User: The target is a bacterial protein containing a peptidase S24/S26A/S26B/S26C domain, and the binder is a 72-residue minibinder.

Target: MSWVKDAINNLQAGGAAQVRPVGGSMRGRIESGQLVTISPISADAVKIDDVVFIRWKGNYILHIVRDISDDRFLIGNNIGKINGWADRTNVLGVVTAVED

Starting binder: RKLSKRGRGAFEMYVNDFKRDGKEAINDLIGMLEFDAPKVAEKLKDKFLSIKNEEDFKKVLLELLEAVGLFQ

Predicted starting complex, target first:
């Protein structure tokens, strides 16, 4: 079971999860290899500019909420790319800490 | 050349994932890379999908960690 499944299980149980994501798309917010803490969140508590752990097109990503409209979140990375609108029920957690 | 502190942490996490879950861990890593580092994913996807054992995984993982700047 990968860290993704462990994170989902921990978040559904009300606990936190940790991961060290790699890639450049979140630079300025999350640098590659930083220890990221993901915490449970109600979709109602998600705010613009939060980094969310979200299911997107069959994958799980850590991207930024750029806008909120109706029951959906516009998500994108930190290097200028927008993924698109995601159903708010696809949000699994929110980043609450980024550390080395 | 040596892995940075962040690089060592990432290396340990992804090796542990692979040891537990094999191909599923590889597929999850590729899936995240396609969104977070798509050019790196394009370069390394076939190498990751060809992995047969832990030693192969570690080699390709080190290429990934170098490509994302985690060596000193």

Where do they meet?

Model: Binder helices 1, 2 and 4 cover the target's N-terminal helix, the stretch from Val19 to Ser25, the loop around Gly33 and the strand carrying Ile61 and His63. All structures and binding effects here are computed predictions, not experimental findings. Each mutant is compared with the template, meaning the best design so far.

User: Is p.Leu64Asn bad news for binding?

Model: Yes, it is predicted to be. Leu64 in binder helix 4 rests against target Val22, whereas asparagine finds no stable contact. Losing that hydrophobic pairing probably explains the decline.

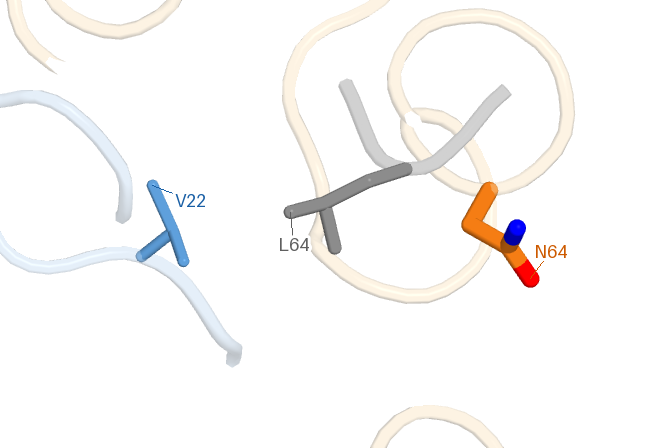
Position 64 in p.Leu64Asn, with the old side chain gray, the new one orange and target Val22 blue. These views use one predicted model apiece and draw its polar contacts as dashes; the text goes by what most predictions agree on, which may be fewer bonds.

User: True or false: p.Gly9Gln/p.Leu65Tyr/p.Val68His would boost affinity.

Model: False; predicted affinity falls sharply. In the template, Val68 sits against target Val22 and Ser32, while binder Gly9 and Leu65 graze target Arg20 and Val22, respectively. The mutant cannot be placed reliably, so crowding by the larger side chains is only a guess.

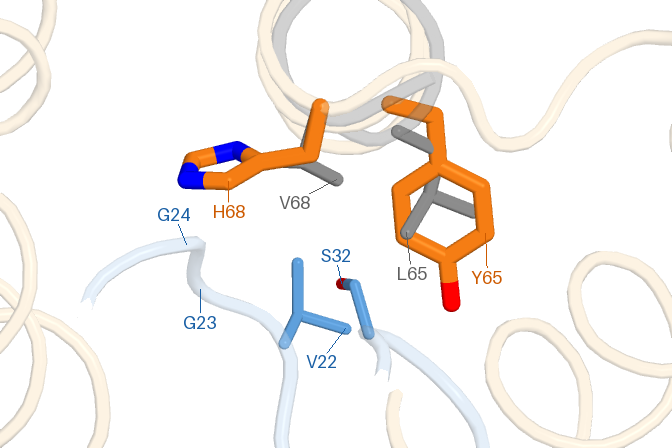
The changes p.Leu65Tyr/p.Val68His beside target Val22, Gly23, Gly24 and Ser32.

User: For p.Phe35Glu, which way does binding move?

Model: Upward: modelled binding improves, and this becomes the template. Phe35 in binder helix 2 lies against target Trp56, Asn59 and Ile61. Glutamate keeps the Ile61 contact, reaches His63 and hydrogen-bonds to Asn83, suggesting that this patch rewards a polar partner.

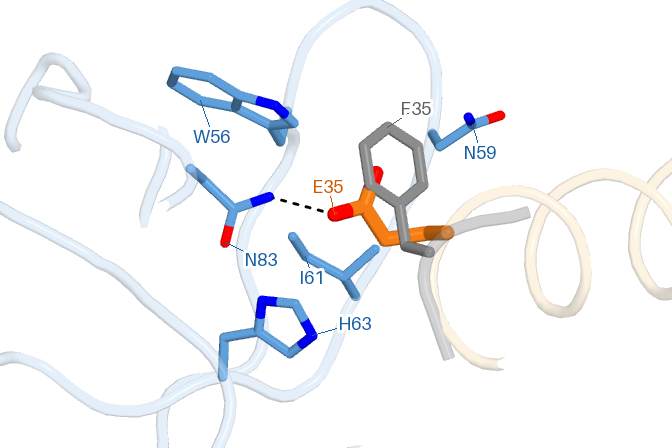
The change p.Phe35Glu among target Trp56, Asn59, Ile61, His63 and Asn83.

User: Your verdict on p.Leu33Asn: help, hindrance or neither?

Model: A predicted hindrance. Leu33 in binder helix 2 only brushes target Val22, and asparagine brushes Val22 and Gly23. Contacts shift elsewhere, with binder Glu35 leaving target His63, so the effect may be indirect.

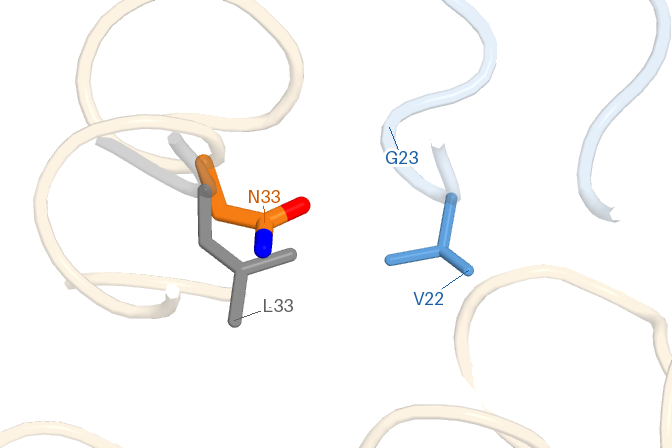
The change p.Leu33Asn near target Val22 and Gly23.

User: After p.Ala10Val, does the binder bind more or less avidly?

Model: More avidly, by prediction, so Val10 joins the template. Alanine in helix 1 scarcely reaches target Arg20, Val22 and Gly33. Valine packs against all three, its two extra methyl groups apparently filling spare room.

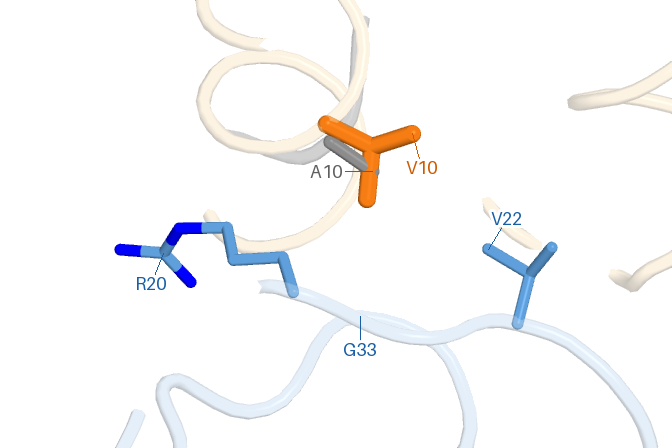
The change p.Ala10Val with target Arg20, Val22 and Gly33.

User: Is p.Asp36Gln bad news?

Model: Yes, weaker binding is expected. Asp36 in binder helix 2 hydrogen-bonds to target Ser25 and His63, and its backbone pairs with that of Gly24. Glutamine adds a backbone bond to Ser25 but loses the packing there and the His63 bond. A short carboxylate seems to fit better.

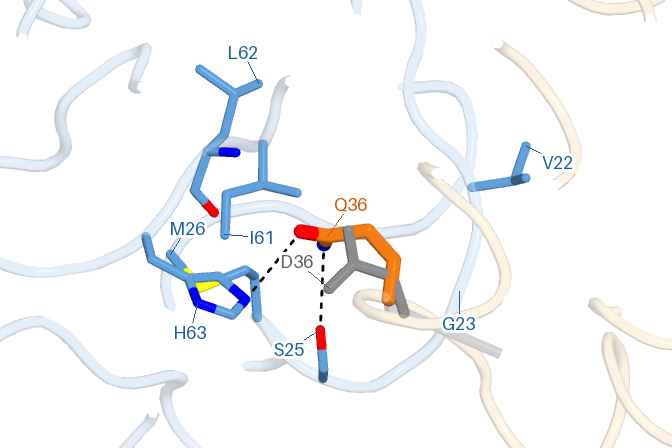
The change p.Asp36Gln near target Gly23, Ser25 and His63.

User: True or false: p.Met13Val/p.Tyr14Leu/p.Leu70Met would raise affinity.

Model: False; computed affinity drops steeply. In binder helix 1, Met13 covers target Trp3, Val19 and Arg20, and Tyr14 hydrogen-bonds to that arginine's backbone. Valine hardly reaches the target, and leucine has no hydroxyl to make the bond. Binder Met70 keeps leucine's contact with target Ser32. The helix 1 losses look likelier causes, though no change is isolated.

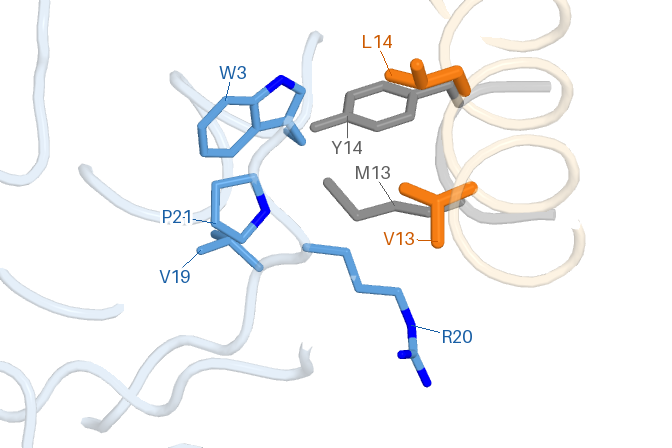
The changes p.Met13Val/p.Tyr14Leu with target Trp3, Val19, Arg20 and Pro21.

User: In which direction does p.Ser50Lys shift binding?

Model: Neither; predicted binding is about the same, and the template keeps serine. Neither residue makes lasting contact with the target from this helix 3 position.

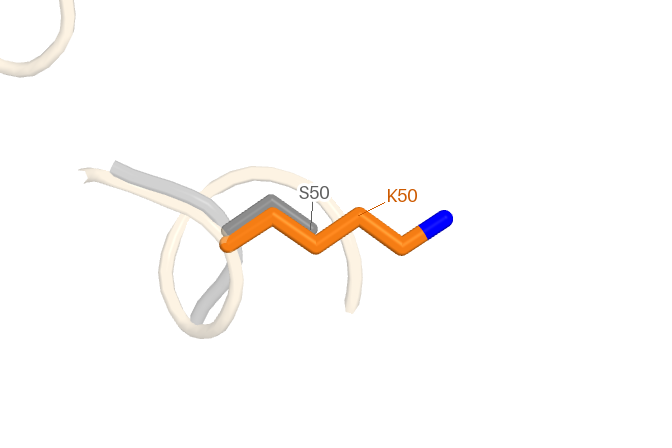
The change p.Ser50Lys, with no target residue close enough to draw.

User: Is p.Met32Trp a help, a hindrance or neither?

Model: A hindrance, as modelled. Met32 in binder helix 2 rests on target Pro21. Tryptophan adds target Trp3, Ile61 and Leu62, plus a hydrogen bond to the Val22 backbone. However, binder Tyr14 trades its bond to target Arg20 for one to Trp3, and binder Asp36 stops packing against target Ser25. The bulky ring may gain its contacts by unsettling others.

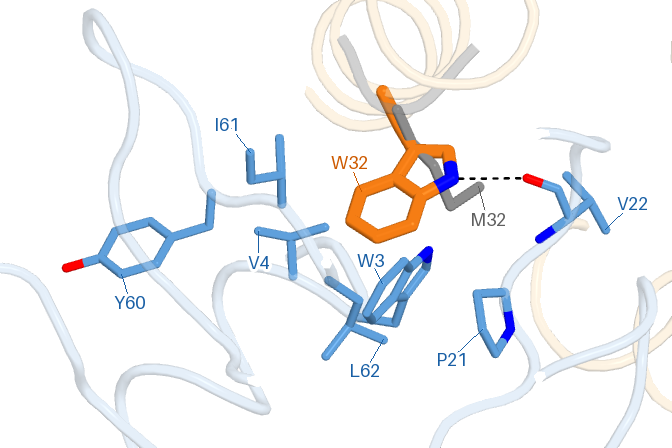
The change p.Met32Trp among target Trp3, Pro21, Val22, Ile61 and Leu62.

User: With p.Asp36Lys, is binding more or less avid?

Model: Far less avid, the predictions say. Lysine touches target Pro21 and bonds to the backbones of Gly24, Ser25 and Leu62, but gives up aspartate's side-chain bonds to Ser25 and His63. As with glutamine, this points to a preference for a short, acidic acceptor.

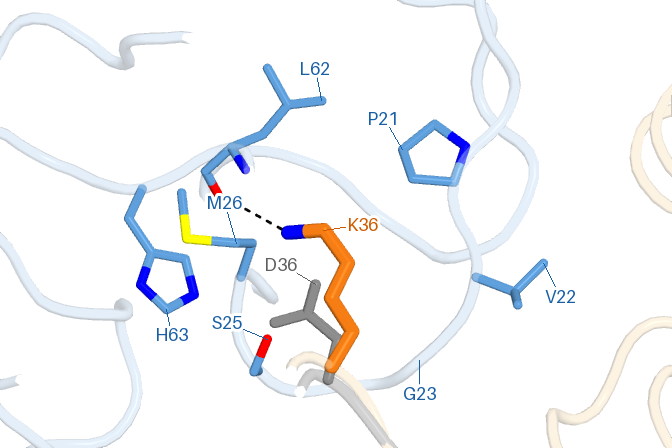
The change p.Asp36Lys near target Pro21, Ser25, Leu62 and His63.

User: Does p.Asp17Glu spell bad news?

Model: Yes, predicted binding weakens. From helix 1, both residues contact target Ser2 and Trp3 and bond to the Trp3 backbone. Glutamate lies near the like charge of target Asp6, so repulsion may contribute, but the contacts offer no firm explanation.

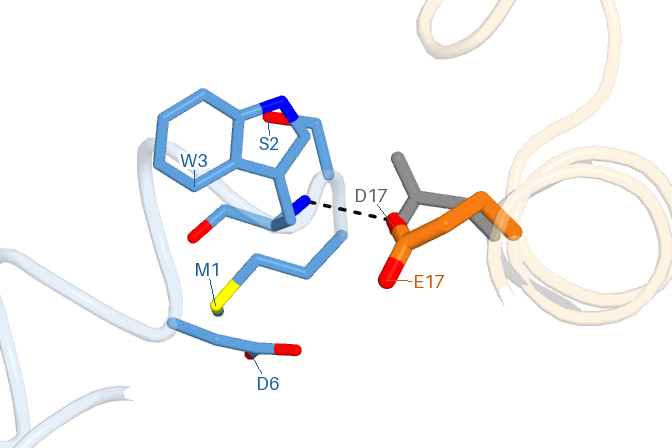
The change p.Asp17Glu beside target Met1, Ser2, Trp3 and Asp6.

User: True or false: p.Asn16Glu/p.Gly31Asn/p.Asp56Glu would boost affinity.

Model: True, predicted affinity rises, and all three enter the template. Gly31 in binder helix 2 only skims target Asn59, whereas asparagine packs against it and forms a hydrogen bond. Binder positions 16 and 56 have no persistent target contact before or after. The amide pairing is a plausible cause, but its share cannot be separated.

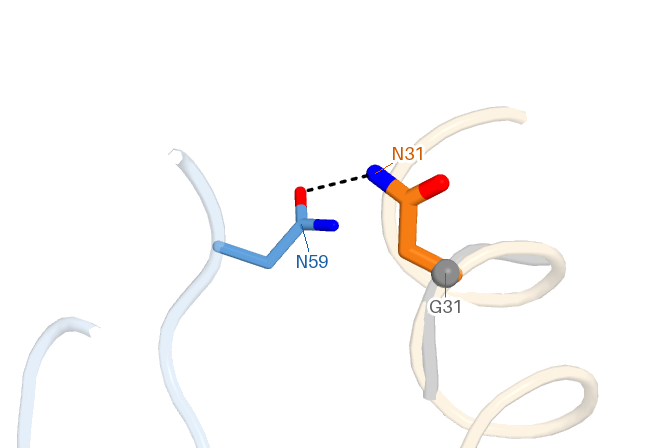
The change p.Gly31Asn with target Asn59.

User: For p.Val10Ser, which way does binding go?

Model: Downward: computed binding deteriorates. Valine's packing against target Arg20, Val22 and Gly33 dwindles to glancing contact with Arg20 and Gly33. Like alanine, serine seems too small, and it is also polar.

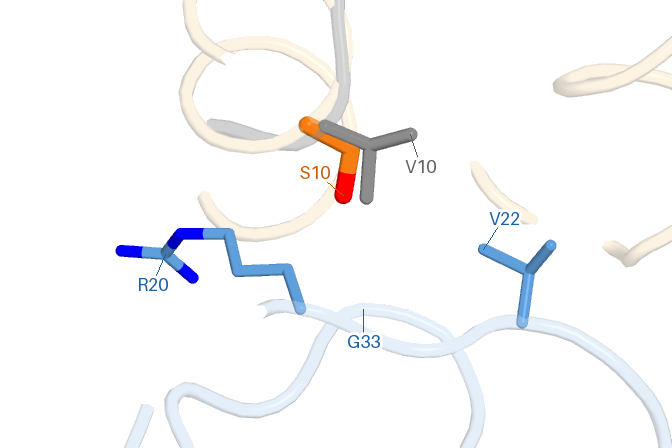
The change p.Val10Ser near target Arg20, Val22 and Gly33.

User: Does p.Leu33His help, hinder or do neither?

Model: It is predicted to hinder greatly. Either residue merely grazes target Val22, yet binder Glu35 loses target His63, and binder Asp36 loses its backbone bonds to target Gly24 and Ser25. Together with the asparagine mutant, this suggests that leucine helps position its neighbors.

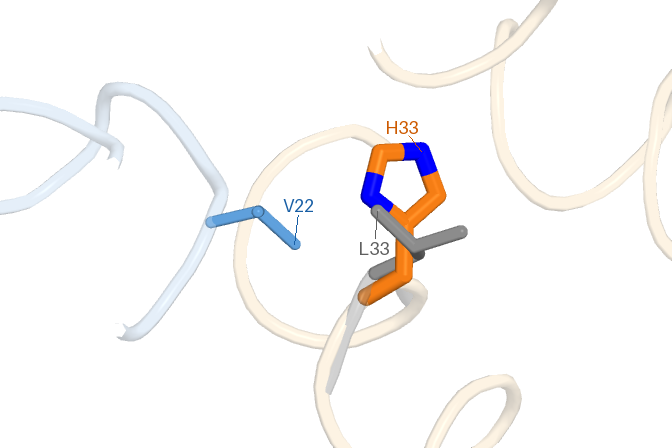
The change p.Leu33His beside target Val22.

User: After p.Asp17Glu/p.Arg20Lys/p.Ala25Val, is binding more or less avid?

Model: Much less avid, as modelled. Binder Arg20 forms a salt bridge with target Asp6 and bonds to the Met1 backbone; lysine keeps neither link. Binder Glu17 sits near Asp6, as Asp17 does in this template. Binder Val25 settles against target Ser2, which alanine only brushes, while binder residues 17, 21 and 28 lose packing there. Several losses probably add up.

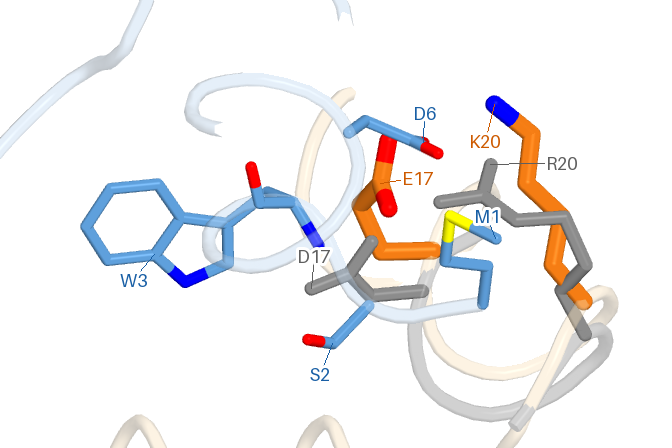
The changes p.Asp17Glu/p.Arg20Lys with target Met1, Ser2, Trp3 and Asp6.

User: Is p.Val10Asp bad news?

Model: Yes, very bad news for predicted binding. No dependable arrangement emerges, so the new contacts are unknown. Burying a charge where valine meets target Val22 and Gly33 is probably costly, even with target Arg20 nearby.

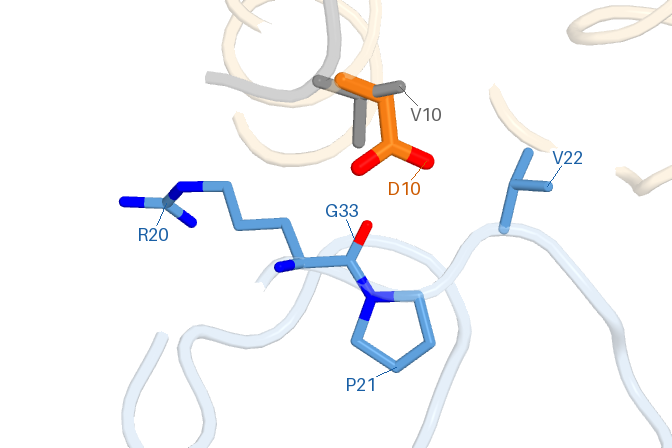
The change p.Val10Asp near target Arg20, Pro21, Val22 and Gly33.

User: True or false: p.Leu70Thr would increase affinity.

Model: False; expected affinity falls a long way. Leu70, in a binder loop, leans on target Ser32, which the shorter threonine hardly reaches. Binder Val68 also loses target Val22, and binder Asp36 loses both backbone bonds, so leucine may steady the wider interface.

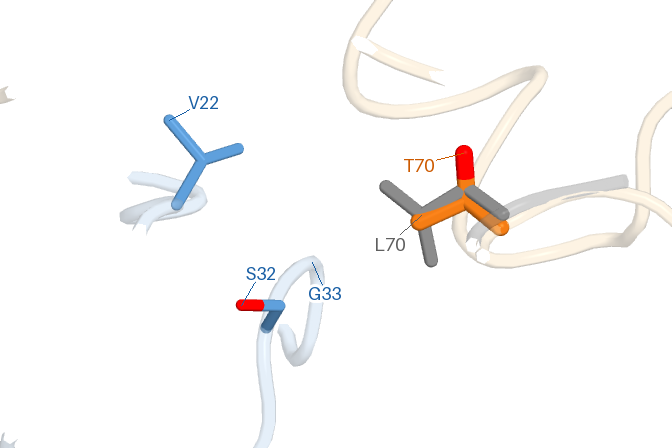
The change p.Leu70Thr beside target Val22, Ser32 and Gly33.

User: Which design comes out best overall?

Model: The one carrying p.Ala10Val/p.Asn16Glu/p.Gly31Asn/p.Phe35Glu/p.Asp56Glu. It is predicted to bind far better than the starting binder, with a confidently modelled interface.

Final binder: RKLSKRGRGVFEMYVEDFKRDGKEAINDLINMLEEDAPKVAEKLKDKFLSIKNEEEFKKVLLELLEAVGLFQ

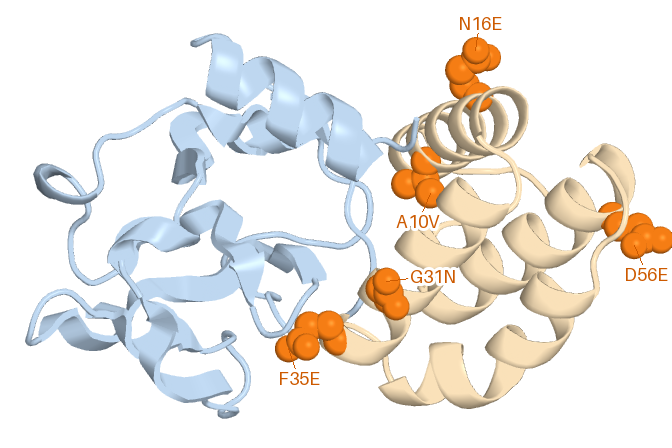
The whole final complex, with the target pale blue, the binder pale orange and side chains that differ from the start as orange spheres.

User: What does this target want from a binder?

Model: The predictions favor nonpolar packing around target Arg20, Pro21, Val22 and Ser32. On the binder, that means a compact valine at 10, methionine over tryptophan at 32, and leucines at 33, 64 and 70. Binder Met13, Tyr14 and Val68 also look worth keeping, though they are changed only in combinations.

Polar partners are favored alongside. Binder Asp36 bonds to target Gly24, Ser25 and His63, and binder Asn31 to target Asn59. Binder Glu35 bonds to target Asn83 and, in the final design, forms a salt bridge with Lys81. Binder Asp17 and Arg20 engage the target's N-terminal region, together with Asp21, Glu24 and Asp28, which are never varied.

The predictions argue against small or charged residues at binder position 10, longer side chains at 17 and 36, and polar replacements for those three leucines, even where direct contact with the target is slight.